# Two Helices on a Mixed Surface: Binding a DUF1273 Domain

The target was a DUF1273 domain-containing protein from Bacillota, and the sequence below may be only one domain of it. The binder was an 82-residue minibinder built from two helices. The structures and outcomes in these notes were all computed: they are presumably reasonable guesses from a structure prediction model, and nothing was measured.

Target sequence: MTITFCGHSNFSFDNTIKQKLKKLLLQEIRKNPACKFYLGGYGDFDSLCLNILKEIKADFPTIELLFITPYLNDNYSKLETAKLYYDGIIYPPLENVPRRFCILKRNEWMVDEADLVIAFVKYSWGGAAKTLEYVKRKKVKFFNLAELH

Starting binder sequence: QKKKKKKIIKQLKALLLRVYLRYKHQISKLEQRIKKQAKKAKGGNKKEKEKLENLEKILKILKEQMPESVMKLLKKIEKVKQ

## The site and the starting interface

The site combined several kinds of surface. Target strands contributed Lys36, Glu64, Leu66 and the stretch from Gly88 to Ile90. A helix offered Tyr76, Leu79 and Lys83, and loops supplied Ala34, Thr62, Leu72, Asn73 and the run from Tyr91 to Asn96. Acidic, basic and greasy patches therefore lay close together.

In the starting model, binder helix 1 brought three arginines. Arg18 and Arg22 both formed salt bridges with target Glu64, while Arg33 paired with target Glu95. Binder helix 2 laid Ile58 against target Leu72 and Tyr91, and Ile61 against target Tyr76 and Leu79. Each candidate below is compared with the working design, meaning the best design up to that point.

## Helix 1 beside the target's strands

The first candidate carried p.Ile8Leu, near the start of helix 1. It was predicted to bind more tightly than the starting design and became the working design. Ile8 had no steady contact with the target, and Leu8 made only a faint one with target Pro61. Leucine and isoleucine are equally greasy and differ only in shape, so the contacts hardly explain the gain.

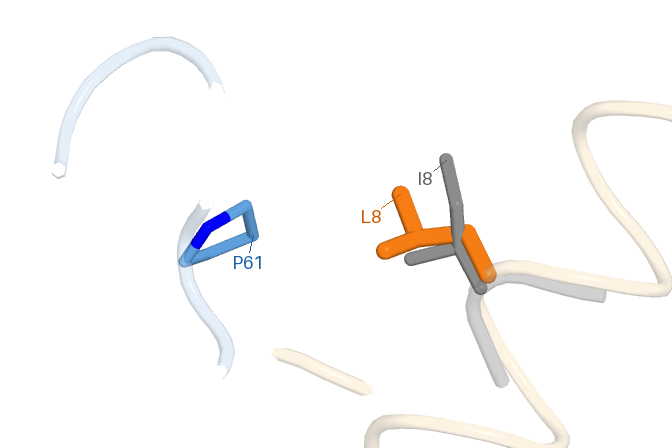
Close-up of p.Ile8Leu near target Pro61, with the old side chain in gray, the new one in orange and the target's residues in blue. In every panel, a dashed line is a polar contact in that particular model; the text goes by what most predictions agree on, which may be fewer bonds.

Next came p.Leu21Lys, also in helix 1. The modelled interaction stayed about as strong as before, and the working design was kept. Neither Leu21 nor Lys21 held a steady target contact. That probably explains why even a change from greasy to charged mattered so little here.

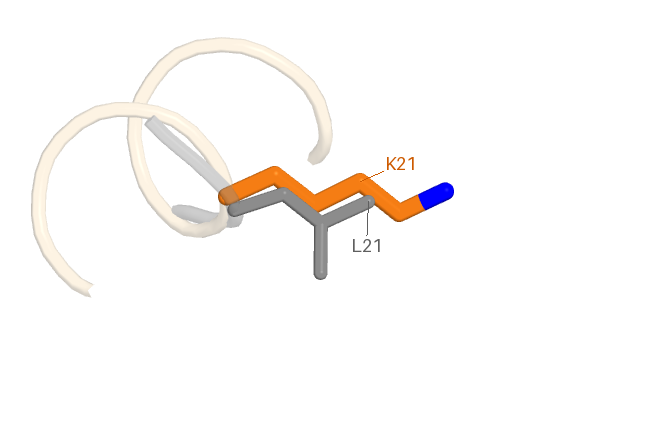
Close-up of p.Leu21Lys, where no target residue is close enough to be drawn.

One position along, the candidate was p.Arg22Gln. It was predicted to bind more weakly and was not carried forward. Arg22 had formed a salt bridge with target Glu64 and rested against target Leu66. Gln22 hydrogen-bonded to target Lys36 instead. Glutamine is polar but uncharged, so the likely cost was the lost charge pairing with Glu64.

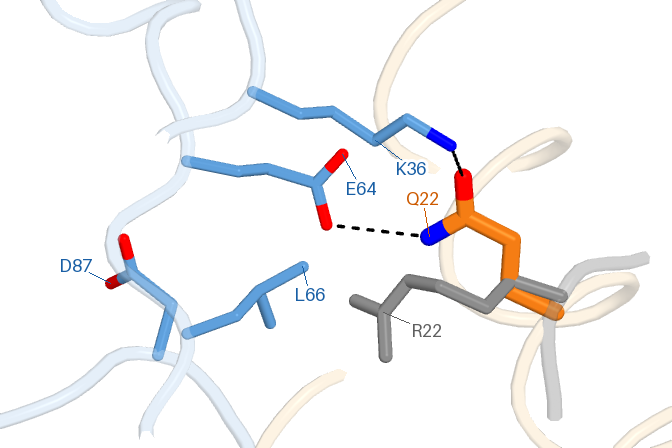
Close-up of p.Arg22Gln, with target Lys36, Glu64, Leu66 and Asp87.

## Helix 1 and the target's 91–96 loop

Further along helix 1, p.Arg33Glu was tried, and it ranked worse than the working design, which stayed in place. Arg33 had hydrogen-bonded to the backbone of target Tyr91 and Pro92, touched Pro93 and paired with target Glu95. Glu33 still lay against Glu95, but now as one negative charge beside another. That repulsion is a plausible cause. Contacts made by binder Arg18, Lys51 and Asn54 were also lost.

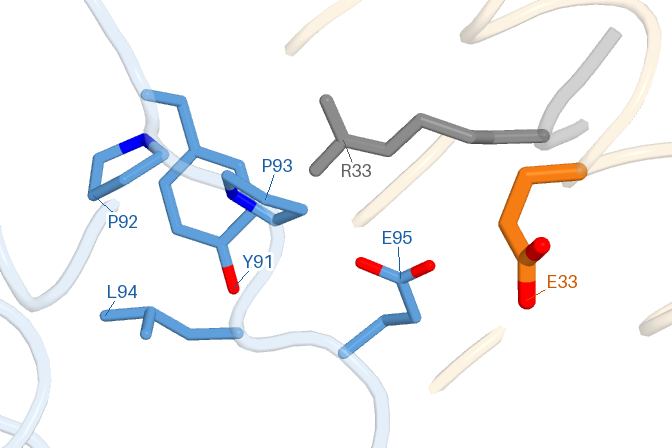
Close-up of p.Arg33Glu, with target Tyr91, Pro92, Pro93, Leu94 and Glu95.

The same position then received p.Arg33Tyr. The complex was predicted to be about as stable as before, so the working design did not change. Tyr33 gave up the salt bridge and backbone hydrogen bonds, and its ring settled against target Leu72 and Glu95. The pose shifted too: binder Arg22 gained contact with target Ile90, and binder Gln26 a hydrogen bond to the backbone of Tyr91, while Arg18, Lys51 and Asn54 each lost a contact. The new contacts may have roughly offset the lost ones.

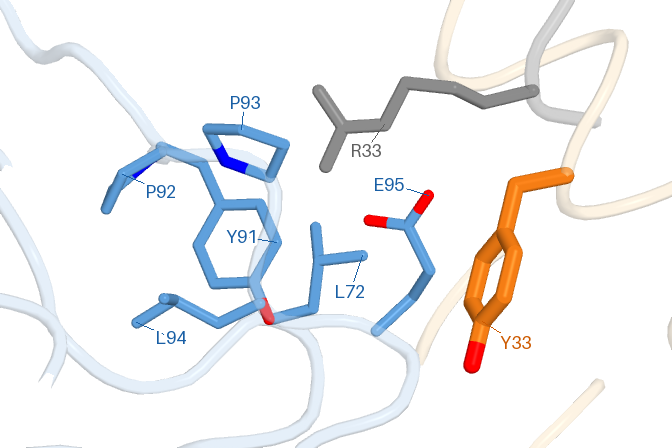
Close-up of p.Arg33Tyr, with target Leu72, Tyr91, Pro92, Pro93, Leu94 and Glu95.

## Helix 2 over Leu72 and Lys83

Attention moved to helix 2 with p.Ile58Glu. This substitution was predicted to destabilize the complex strongly, and it was dropped. Ile58 had rested on target Leu72. With Glu58 the model gave no reliable placement, so no new contacts can be read. A charged side chain is a poor match for a greasy neighbor like Leu72, which may be the reason.

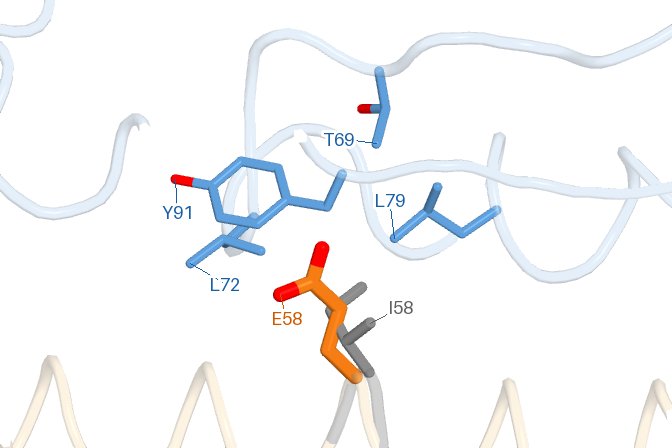
Close-up of p.Ile58Glu, laid onto the earlier design's pose, with target Thr69, Leu72, Leu79 and Tyr91.

Two helical turns on, the candidate was p.Gln65Lys. It was predicted to stabilize the complex and became the new working design, now carrying Leu8 and Lys65. Gln65 had only brushed target Lys83 and Ile89, whereas Lys65 sat near Lys83 with the same positive charge. Binder Gln26, Asn54 and Glu68 each lost a contact as well, including the salt bridge from Glu68 to Lys83. On contacts alone this should have looked unfavorable, so the gain remains unexplained.

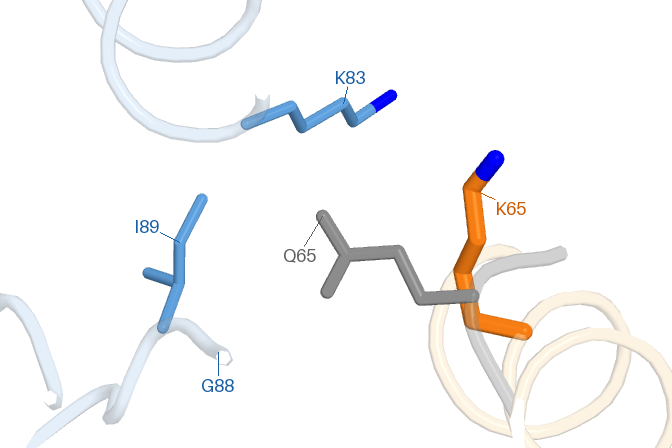
Close-up of p.Gln65Lys, with target Lys83, Gly88 and Ile89.

## Position 33 again, and the polar contacts around it

Back in helix 1, p.Arg33Asp was tried on the updated design. The modelled interaction became far weaker, and the working design stood. Arg33 had again been linked to the backbone of target Tyr91 and Pro92 and paired with Glu95, but Asp33 had no dependable pose. As with Glu33, a negative charge facing Glu95 probably worked against binding.

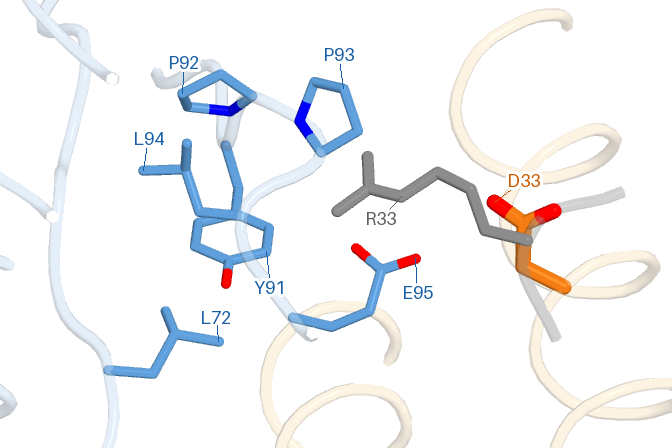
Close-up of p.Arg33Asp, with target Leu72, Tyr91, Pro92, Pro93, Leu94 and Glu95.

In helix 2, the next substitution was p.Asn54Gln, and the candidate ranked worse, leaving the working design as it was. Asn54 had touched target Asn73. Gln54, with the same chemistry on a longer side chain, touched both Leu72 and Asn73. Binder Gln26 and Leu55 gained contacts too. A fuller contact list thus came with weaker predicted binding, and the contacts do not say why.

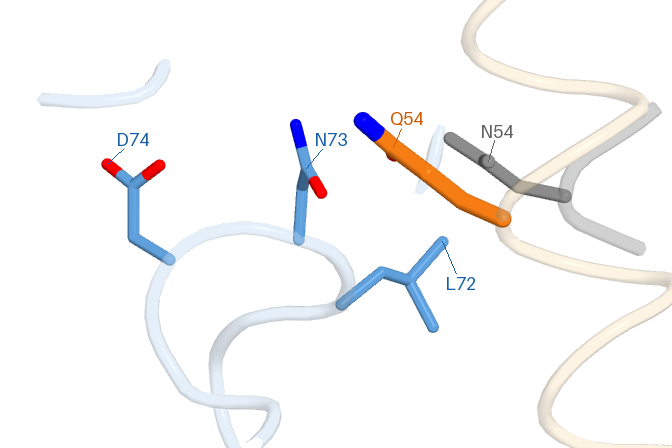
Close-up of p.Asn54Gln, with target Leu72, Asn73 and Asp74.

Two helix 1 positions changed together in p.Arg18Thr + p.Lys40Arg. The pair was predicted to bind much more weakly and was not kept. Arg18 had paired with target Glu64, hydrogen-bonded to the backbone of target Ala34 and Thr62, and rested on Ala34. Thr18 held no steady contact. Lys40 had hydrogen-bonded to target Asn96, which Arg40 only grazed. Threonine is short and uncharged, so losing Arg18 may have been costly, but the pair does not separate the two effects.

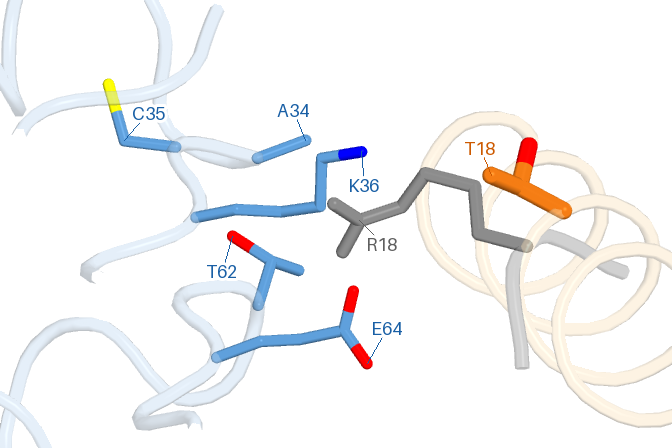
Close-up of p.Arg18Thr, with target Ala34, Cys35, Lys36, Thr62 and Glu64.

Position 33 returned with p.Arg33Trp. This candidate was predicted to destabilize the complex by a wide margin, and the working design was retained. The contacts of Arg33 with the 91–95 stretch gave way to a Trp33 that the model could not place with confidence. Lost charge cannot be the whole story, because Tyr33 lost it too and held its rank. Tryptophan's greater bulk may be the difference.

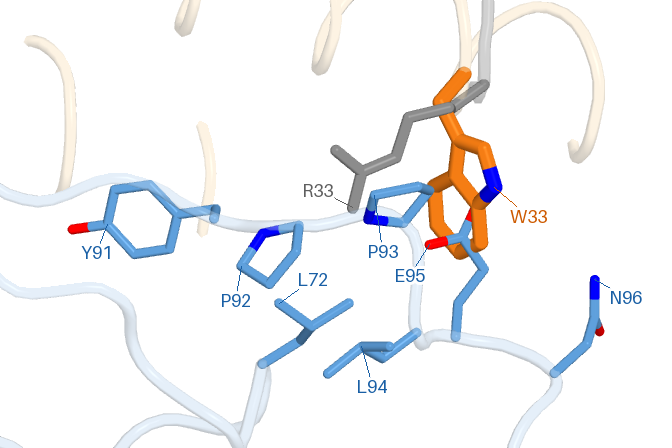
Close-up of p.Arg33Trp, laid onto the earlier design's pose, with target Leu72, Tyr91, Pro92, Pro93, Leu94, Glu95 and Asn96.

Then p.Arg33Asp + p.Leu55Phe joined a change in each helix. It ranked far worse, and nothing was carried forward. Arg33 had its usual partners, and Leu55 had rested on target Glu95. Neither new side chain had a trustworthy pose. Asp33 had already done badly alone, perhaps through its charge, so the result says little about Phe55.

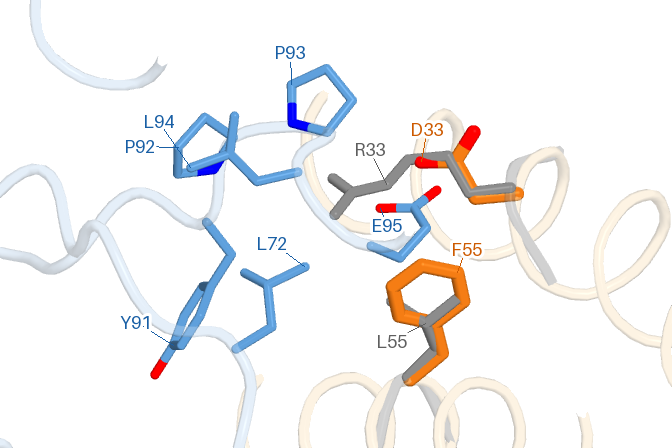
Close-up of p.Arg33Asp + p.Leu55Phe, laid onto the earlier design's pose, with target Leu72, Tyr91, Pro92, Pro93, Leu94 and Glu95.

## Helix 2 between Tyr76, Lys83 and Tyr91

The next candidate, p.Lys57Arg + p.Lys65Leu, changed two helix 2 positions. It was predicted to bind more weakly, and the working design remained. Lys57 had no steady contact, and Arg57 only grazed target Asn73 and Tyr76. Lys65 had sat near the like-charged target Lys83, while Leu65 rested on Lys83 and Ile89. Elsewhere, binder Arg18 and Arg33 each lost a backbone hydrogen bond, which may have contributed. The pair leaves the blame undivided.

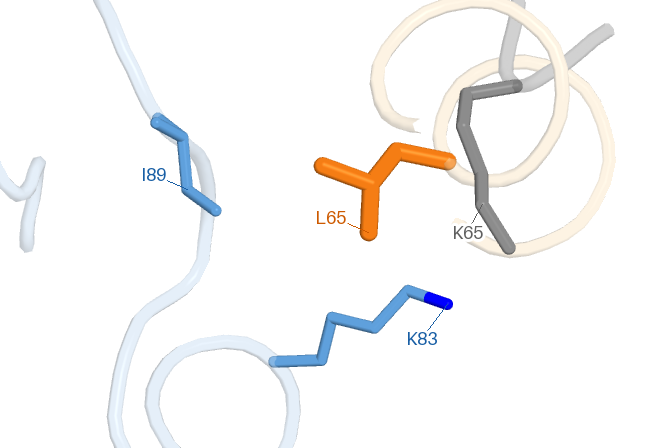
Close-up of p.Lys65Leu, with target Lys83 and Ile89.

Another helix 2 pair followed, p.Ile58Phe + p.Ile61Leu. The modelled interaction grew far stronger, and the pair entered the working design beside Leu8 and Lys65. Ile58 had touched target Leu72 and Tyr91, and Phe58 reached Ile89 as well. Ile61 had only brushed Tyr91, whereas Leu61 rested on Lys83. Binder Gln26, Asn54 and Leu55 also gained contacts. Phenylalanine's larger, aromatic side chain suits these greasy neighbors and may have helped, but the two substitutions were not tested apart.

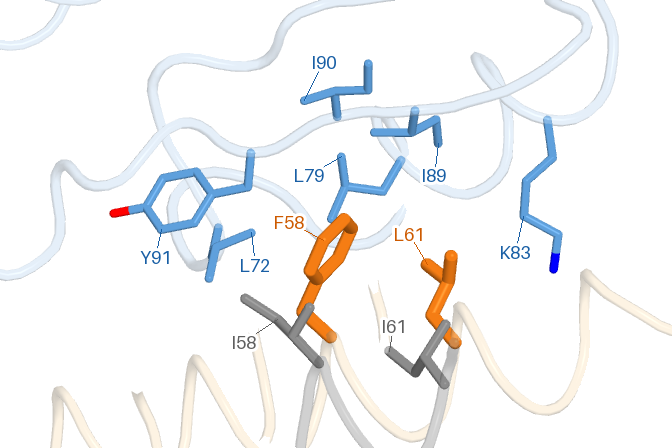
Close-up of p.Ile58Phe + p.Ile61Leu, with target Leu72, Leu79, Lys83, Ile89, Ile90 and Tyr91.

On this new background, p.Lys57Arg was tried alone. Its predicted binding was about the same, and the working design was unchanged. Lys57 and Arg57 both lay against target Tyr76. Both are long and positively charged, which probably explains the tie. It also hints that Leu65 was the weaker half of the earlier pair, though the background had since changed.

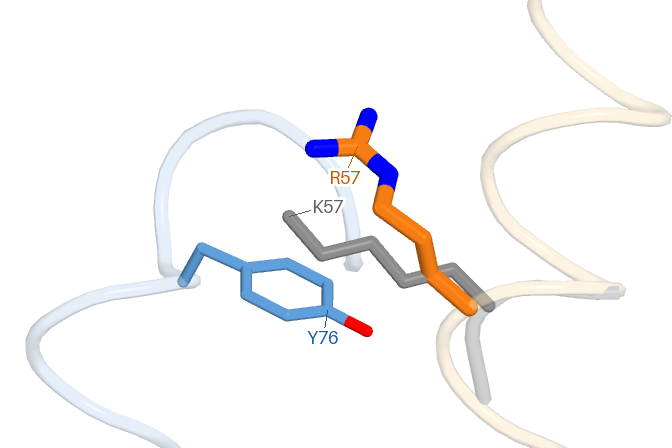
Close-up of p.Lys57Arg, with target Tyr76.

## Helix 1 at Glu64, and the far half of helix 2

In helix 1, p.Ala14Asp came next. It ranked level with the working design, which was kept. Neither Ala14 nor Asp14 had a steady target contact, so a new negative charge there probably had little to act on.

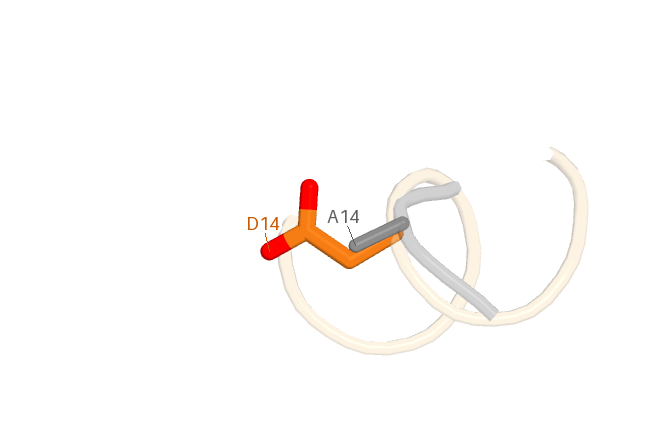
Close-up of p.Ala14Asp, where no target residue is close enough to be drawn.

Position 22 was revisited with p.Arg22Met. The substitution was predicted to weaken binding greatly and was rejected. Arg22 had paired with target Glu64 and rested on Leu66, while Met22 only skimmed both. Binder Gln26 gained contacts with target Ile90 and the backbone of Tyr91, yet the rank still fell. Methionine is uncharged, so, as with Gln22, the lost pairing with Glu64 is the likeliest cause.

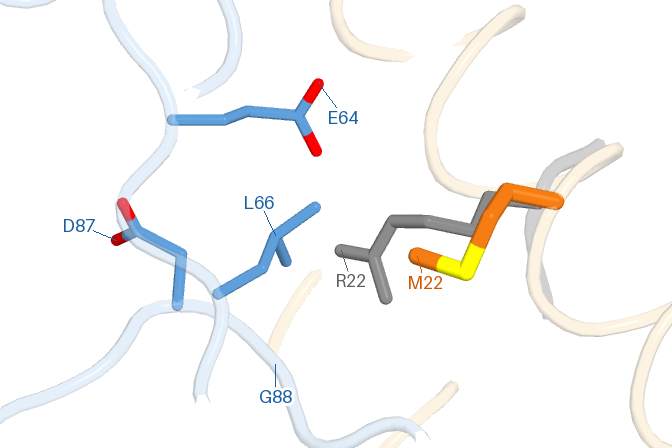
Close-up of p.Arg22Met, with target Glu64, Leu66, Asp87 and Gly88.

The same change reappeared in p.Arg22Met + p.Ser69Gln, with the second substitution in helix 2. The pair was predicted to bind far more weakly, and the working design held. Met22 again lacked the salt bridge. Gln69 hydrogen-bonded to the backbone of target Asp87, which Ser69 had barely reached. That new bond evidently did not rescue the model, probably because the charge at position 22 was still missing.

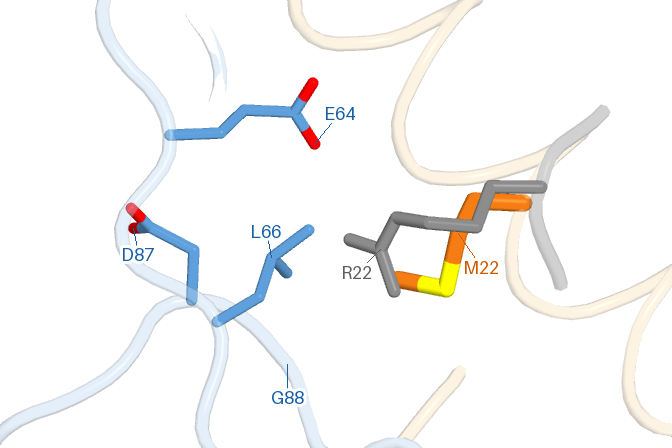
Close-up of p.Arg22Met from the candidate p.Arg22Met + p.Ser69Gln, with target Glu64, Leu66, Asp87 and Gly88.

In helix 2, p.Leu62Ile + p.Lys76Trp was tried. The candidate ranked worse and was set aside. Leu62 and Ile62 both just grazed target Ile89. Lys76 had scarcely met target Pro61, while Trp76 lay firmly against it. Binder Tyr23 and Phe58 gained contacts, but binder Lys40 lost its hydrogen bond to target Asn96, and binder Glu64 came close to target Glu80, negative against negative. Those last two changes may have outweighed the gains, though the contacts do not settle it.

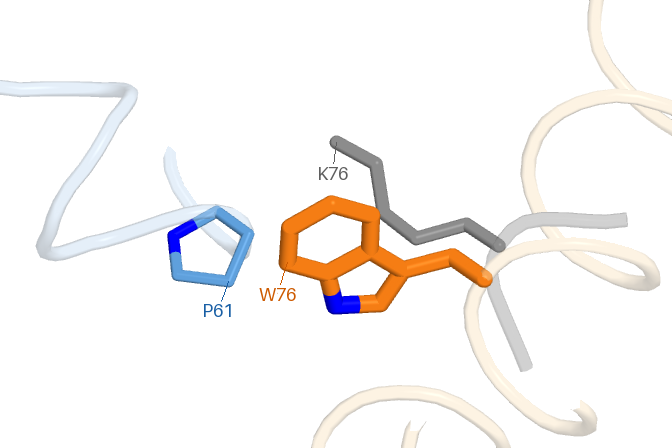
Close-up of p.Lys76Trp, with target Pro61.

## The final design

The best design overall was the one that added p.Ile58Phe + p.Ile61Leu to p.Ile8Leu and p.Gln65Lys. It was predicted to bind far more tightly than the starting design, with a confidently modelled interface.

Final binder sequence: QKKKKKKLIKQLKALLLRVYLRYKHQISKLEQRIKKQAKKAKGGNKKEKEKLENLEKFLKLLKEKMPESVMKLLKKIEKVKQ

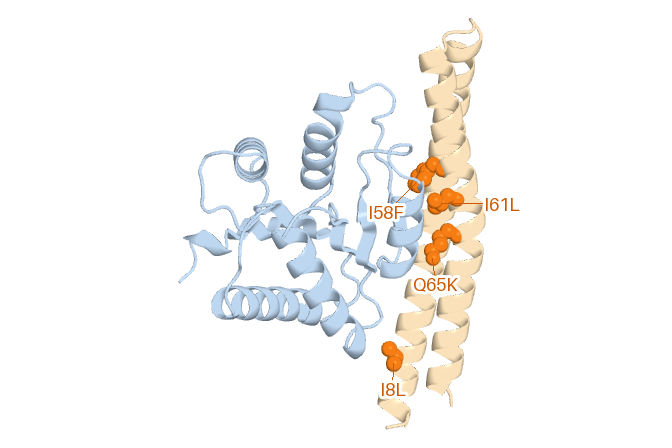
The whole final complex, with the target in pale blue, the binder in pale orange and the side chains that differ from the start as orange spheres.

## What this target wants from a binder

The predictions favor positive charge on helix 1 where it faces target Glu64. Arginine at position 22 was the clearest case, since both uncharged replacements ranked lower. Arg18 met the same glutamate and looked valuable, but it was tested only alongside a change at Lys40.

At position 33, near target Glu95, the predictions favor arginine or, about equally, tyrosine. Acidic residues should be avoided there, and so should tryptophan.

On helix 2, position 58 faces Leu72, Ile89 and Tyr91 and calls for a greasy side chain. Glutamate failed badly in the model, while phenylalanine arrived with Leu61 in the largest gain, so the two share the credit. Lysine at position 65 was favored over glutamine, for reasons the contacts do not show, and leucine there came with a loss in a paired test. Asparagine at 54 was preferred to glutamine. Position 57 accepted lysine or arginine equally.

Positions 14 and 21, away from the target, tolerated a change of charge with little predicted effect. The broader lesson is that added contacts did not guarantee a better rank. The predictions favor keeping the charge pairs with Glu64 and Glu95 and filling the greasy patch around Leu72 and Tyr91.